The site on this acyl carrier protein from Streptomyces poses a mixed chemical problem. Hydrophobic helix side chains and a proline-rich loop lie among acidic residues, so a binder has to cover nonpolar surface without stranding the polar groups beside it. The binder here was a nanobody, altered by scripted swaps. All structures and outcomes below were computed, and none was tested at the bench.

Target: MTDQPLVARLEALLRDHFEIAPEAVRPEATFRELEIDSLAMAEILAILEDEDGISLPPTLPGLGGDTTLADGFRIIAEAAAQPQGETAGAAR

Starting nanobody: QVQLVETGGGLVQPGGSLRLSCTASGFTVSDAFMTWYRQAPGKQRELVAVIEPISGRTNYTDSVRGRFTISRDNTKNMVYLQMNSLKPEDTAVYYCNVAGGSSWGQGTQVTVSS

Folding the sequences together gives this model.
């Protein structure tokens, strides 16, 4: 339905780079449950910036080991789609 | 604007210690994945250590685990890397960075040599 190329990219990174079984990539699982630690998270963000040319803000509120995959992918995708971050709520 | 300034590098003998400092501006370090990277001549930049936002949990690559400690001082908006039991292979330019940002400082040179 709503295809997010970045979400698909993130899922591919989990499968291919971190070798997580596709069945374990569930929206309610947390990054910590999948053993995606803070080193892995930092690496994912660096790959997106380096290989995909994505610009992300320096802080991503709500993103951490206890974040669910659904929330984490949404946080990253929303931040990547809006360079100013907070302007989405106020049309200017 | 995001700015990161690394200091504290130098020449040290094997087995020695150094403490690197990173001064951050334009964002709050406690809200970010703060990282240390290093790059030796002719090699790719490699992630060394990370401290999570909020909780402050830390993690390290295997080559430095047990020898290096990342920490932060939220009141000064600074991040540190304490490096102990230094080895010649730790020789590199060290960079502080923020995960999700593309702002790299000049780095600070660490040279471990007898």

Numbering runs sequentially along each chain, without an antibody scheme. Swaps were always made in the nanobody, and "the parent" means the best design up to that round.

## Round 1: position 27

Phe27 to Lys was predicted to diminish binding sharply. In the parent, this CDR1 ring lay against the target's Pro58 and Thr59, whereas the variant could not be placed reliably. A flexible, charged chain was probably a poor substitute for a flat ring on proline.

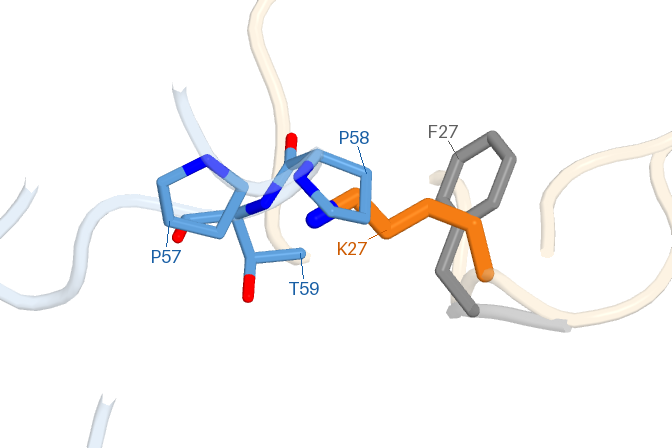
Phe27 to Lys, overlaid on the parent's pose near target Pro57, Pro58 and Thr59, with the old side chain gray, the new one orange and target residues blue. Here and below, any dashes link polar atoms that lie close in one sampled model; the discussion ignores those that don't recur across predictions.

## Round 2: positions 31 and 100

Together, Asp31 to Ile and Gly100 to Leu caused a large drop in predicted binding. Asp31 in CDR1 had rested on target Thr59, while Gly100 in CDR3 skimmed target Leu45, Glu49 and Leu56 through Pro58. No dependable pose emerged. Leucine may have been too bulky, but either swap could have been responsible.

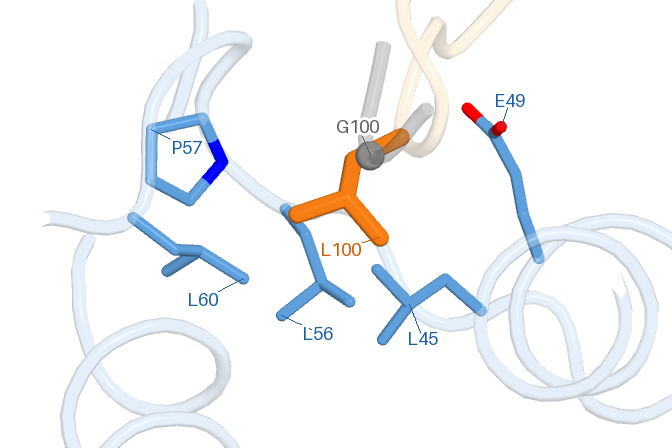
Gly100 to Leu beside target Leu45, Glu49, Leu56, Pro57 and Leu60.

## Round 3: position 100

Gly100 to Ala left predicted binding about the same. The new methyl met target Leu56, and the nanobody's Gly101 gained a backbone-to-backbone hydrogen bond with that residue. A small side chain evidently fitted, but the parent was retained.

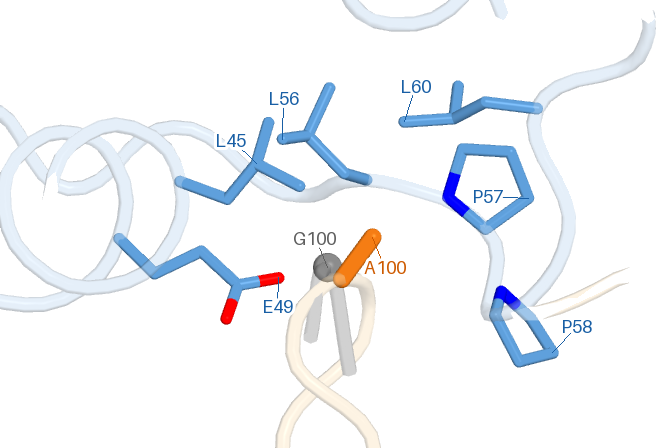
Gly100 to Ala among target Leu45, Glu49, Leu56, Pro57, Pro58 and Leu60.

## Round 4: position 100

Gly100 to Ser was predicted to boost binding. Where glycine had made only glancing contact, serine nestled against target Leu45 and Leu56 and hydrogen-bonded to the backbone of target Pro57. The bond from nanobody Gly101 to target Leu56 appeared again. Since alanine had produced that bond without benefit, the likely advantage was serine's hydroxyl, which could satisfy an exposed backbone carbonyl. This design became the parent.

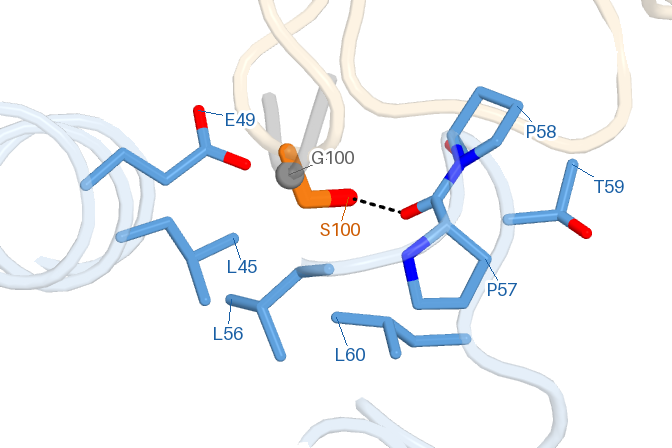
Gly100 to Ser with target Leu45, Glu49 and Leu56 through Leu60.

## Round 5: position 35

Predicted binding fell steeply with Thr35 to Tyr. The CDR1 threonine had only grazed target Ala42, and the variant's placement was uncertain. That light contact apparently did not mean there was room for an aromatic ring.

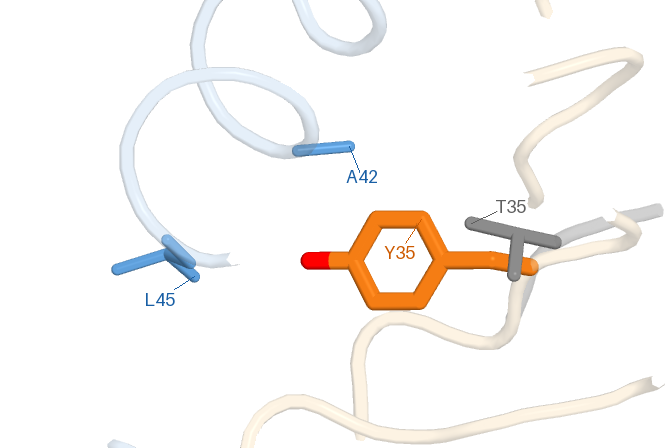
Thr35 to Tyr near target Ala42 and Leu45.

## Round 6: position 99

Ala99 to Pro was predicted to diminish binding. Proline kept alanine's contacts with target Ala42 and Leu45, but further along CDR3, Ser100 lost target Leu45 and Gly101 lost its backbone bond to target Leu56. Proline restricts backbone angles and may have nudged these neighbors out of position.

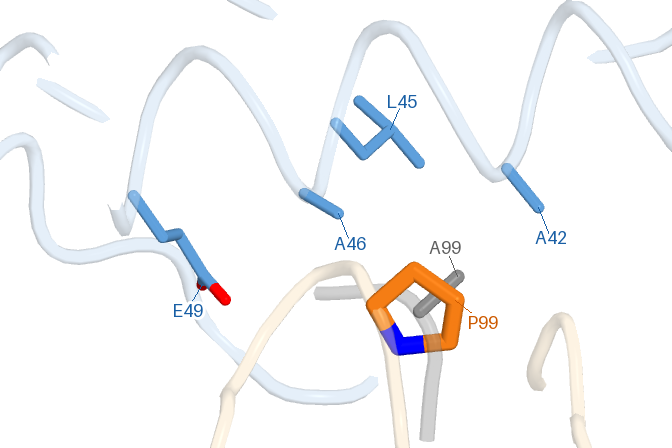
Ala99 to Pro facing target Ala42, Leu45, Ala46 and Glu49.

## Round 7: positions 27 and 33

Combining Phe27 to Gly with Phe33 to Trp was expected to diminish binding greatly. These CDR1 rings had covered target Pro58 and Met41, respectively, and the variant found no convincing pose. Removing one ring and enlarging the other could each have spoiled the fit.

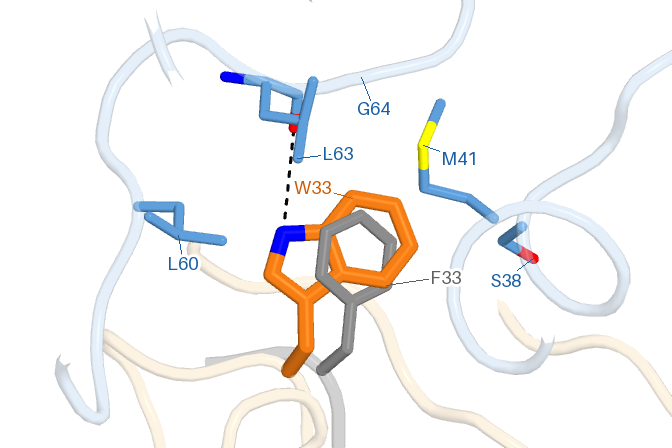
Phe33 to Trp near target Ser38, Met41, Leu60, Leu63 and Gly64.

## Round 8: positions 50 and 101

Val50 to Ala with Gly101 to Lys gave a large predicted boost in binding. In CDR2, alanine kept valine's contacts with target Ser38 and Leu39 and added a hydrogen bond from its backbone to that serine. In CDR3, lysine gave up glycine's bonds to target Glu49 and Leu56 and lay against target Pro58, with no salt bridge evident.

Elsewhere, the nanobody's Phe27 reached target Thr59, Phe33 met target Leu45 as Ser100 left it, and Glu52 bonded to the backbone of target Gly65. This suggested that the whole interface had resettled, perhaps because alanine allowed a closer approach. Neither swap was tested alone, and both entered the parent.

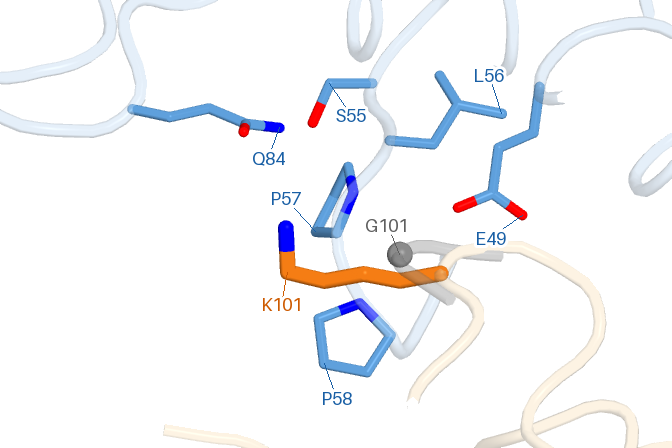
Gly101 to Lys with target Glu49, Ser55, Leu56, Pro57, Pro58 and Gln84.

## Round 9: positions 32 and 58

Ala32 to Phe plus Thr58 to Ser was predicted to diminish binding severely. Ala32 in CDR1 had brushed target Pro58 and Thr59, and Thr58 in CDR2 had brushed target Ser38. The resulting pose was unreliable. Crowding by the new ring seemed the likelier cause, although the pairing left this unproven.

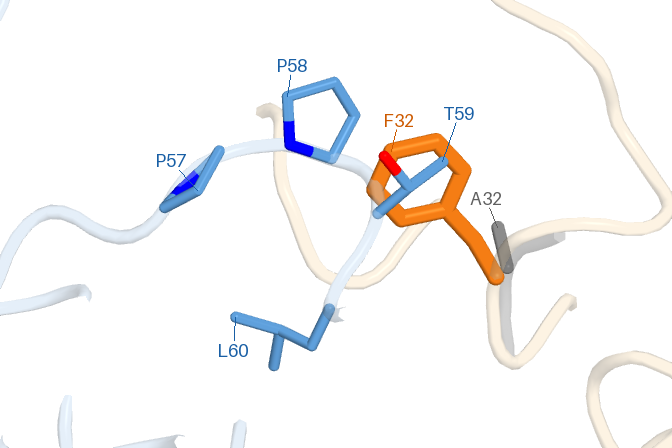
Ala32 to Phe, overlaid on the parent's pose near target Pro57 through Leu60.

## Round 10: positions 28 and 57

Predicted binding hardly moved after Thr28 to Val and Arg57 to Leu. CDR1 position 28 stayed at the fringe of target Thr59. Arg57 in CDR2 had formed a salt bridge with target Asp66 while pressing against the like-charged target Arg32, whereas leucine merely grazed target Arg32 and Ser38. Losing an attraction and a repulsion together may have cancelled out. The parent stayed.

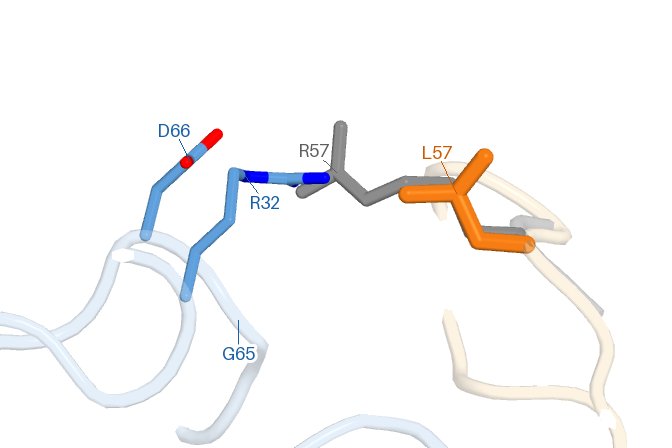
Arg57 to Leu beside target Arg32, Gly65 and Asp66.

## Round 11: positions 27 and 99

Phe27 to Ile and Ala99 to Phe were jointly predicted to diminish binding by a wide margin. The model could not settle on a pose. Isoleucine lacked the flat face that had covered target Pro58 and Thr59, and phenylalanine may have overfilled alanine's space against target Ala42 and Leu45.

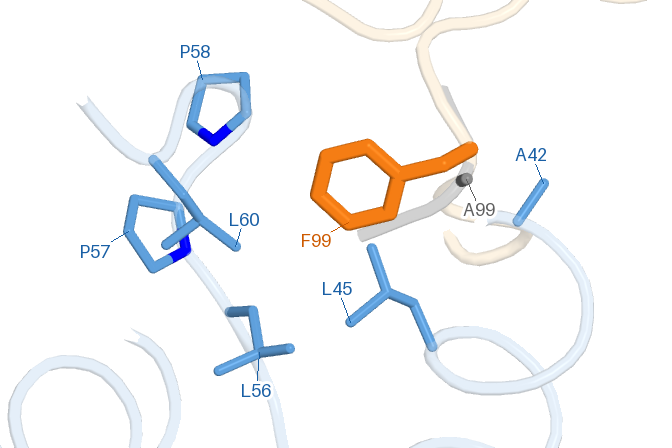
Ala99 to Phe among target Ala42, Leu45, Leu56, Pro57, Pro58 and Leu60.

## Round 12: positions 50 and 51

With Ala50 to Lys and Ile51 to Val, computed binding dropped heavily. Ala50 had fitted closely against target Ser38 and Leu39, while its CDR2 neighbor Ile51 scarcely reached that serine. No trustworthy pose remained. A long, charged chain at this close contact was the more plausible culprit, though it was not isolated.

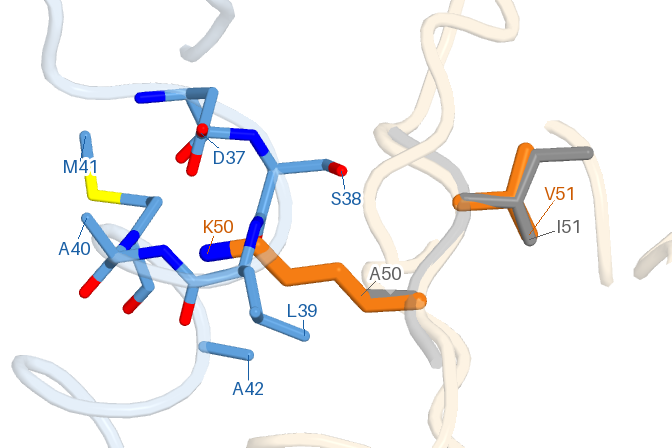
Ala50 to Lys and Ile51 to Val, overlaid on the parent's pose near target Asp37 through Ala42.

## Round 13: positions 59 and 99

Asn59 to Phe alongside Ala99 to Ile was predicted to diminish binding drastically. Asn59 in CDR2 had hydrogen-bonded to target Asp37 and, through its backbone, to target Ser38. The variant's position was unresolved. Phenylalanine could not replace the amide's bonding, and branched isoleucine may have crowded target Ala42 and Leu45.

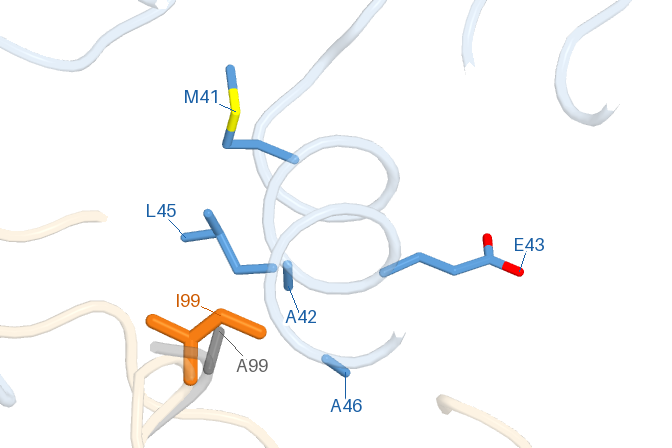
Ala99 to Ile facing target Met41, Ala42, Glu43, Leu45 and Ala46.

## Round 14: positions 31 and 35

A large loss of predicted binding followed Asp31 to Phe and Thr35 to Asn. Position 31 still rested on target Thr59, and position 35 still grazed target Ala42. Farther away, nanobody Arg57 lost its salt bridge to target Asp66, and Ser100 lost contact with target Leu56. These changes hinted at a shifted pose but did not readily explain so large an effect.

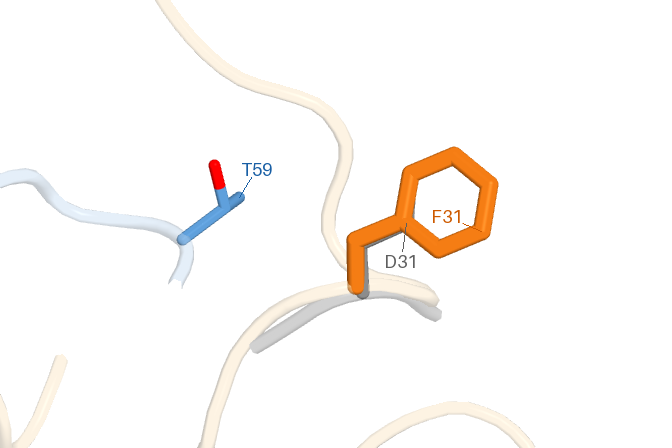
Asp31 to Phe next to target Thr59.

## Round 15: positions 52 and 58

Glu52 to Asp with Thr58 to Ser was predicted to boost binding. The shorter CDR2 acid kept its hydrogen bond to the backbone of target Gly65 and traded contact with target Ser38 for target Gly64. Position 58 remained peripheral. Nanobody Phe33 gained target Ser38 and Gly64, and Ile54 gained target Gly62. The shorter reach may have drawn the glycine-rich loop closer, although serine's contribution could not be separated. Both swaps were carried forward.

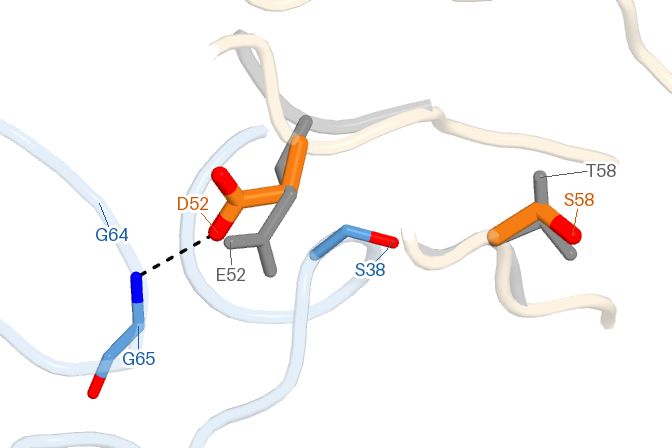
Glu52 to Asp and Thr58 to Ser with target Ser38, Gly64 and Gly65.

## Round 16: position 102

Ser102 to Asn made no appreciable difference to predicted binding. This CDR3 position kept its backbone bond to target Glu49 and leaned against that residue, while its side-chain hydrogen bond moved to target Asp50. One acidic partner seemed as good as the other, and the parent was kept.

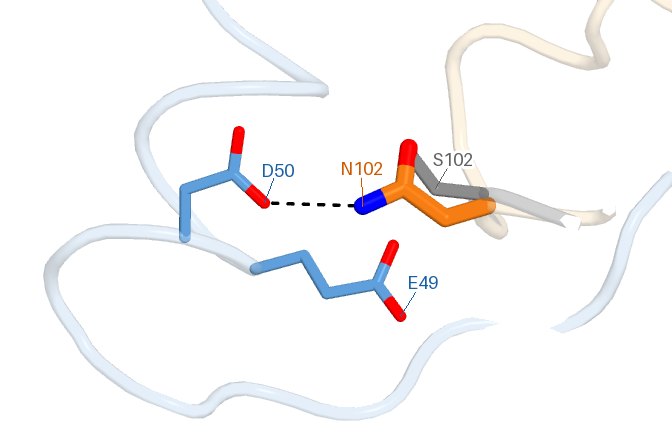
Ser102 to Asn beside target Glu49 and Asp50.

## What this target wants

The best design came from round 15 and carried Val50 to Ala, Glu52 to Asp, Thr58 to Ser, Gly100 to Ser and Gly101 to Lys. Its interface was modelled with confidence, and it was predicted to bind far better than the starting nanobody.

Final nanobody: QVQLVETGGGLVQPGGSLRLSCTASGFTVSDAFMTWYRQAPGKQRELVAAIDPISGRSNYTDSVRGRFTISRDNTKNMVYLQMNSLKPEDTAVYYCNVASKSSWGQGTQVTVSS

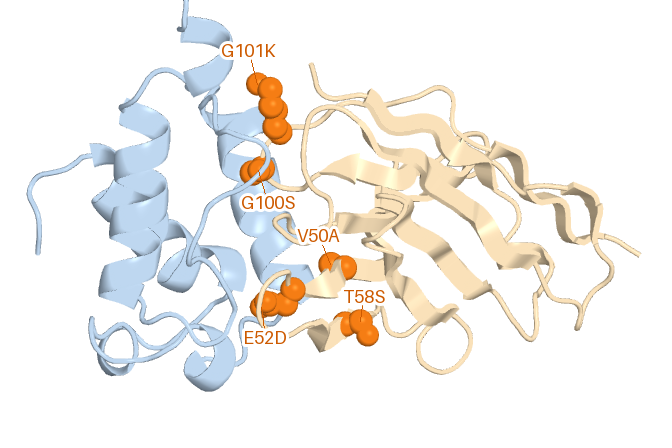
The final complex, with the target pale blue, the nanobody pale orange and side chains that differ from the start as orange spheres.

The predictions favored nonpolar cover for the target's exposed hydrophobic patches. Nanobody Phe27 lay on target Pro58 and Thr59, with Val2, Val98 and Lys101 also meeting that proline. Phe33 covered target Met41 and Leu63, Leu47 met target Leu39, and Ile54 met target Gly62 and Leu63.

They also favored small residues where the proteins came closest: Ala50 against target Ser38 and Leu39, and Ala99 against target Ala42 and Leu45. Short polar side chains supplied hydrogen bonds, from Ser100 to the target backbone at Pro57 and Pro58, Asp52 to the backbone of target Gly65, Asn59 to target Asp37 and Ser38, and Ser102 to target Glu49. Ser100 had the clearest support, because it improved the prediction on its own. Nanobody positions 28, 57 and 102 tolerated the alternatives tried.

The predictions argued against losing the ring at nanobody position 27, putting proline at 99, or adding bulk at 32, 33, 35, 50, 99 or 100. Several of those warnings rested on paired swaps, but the overall pattern favored a close fit with small, well-placed polar groups over extra hydrophobic bulk.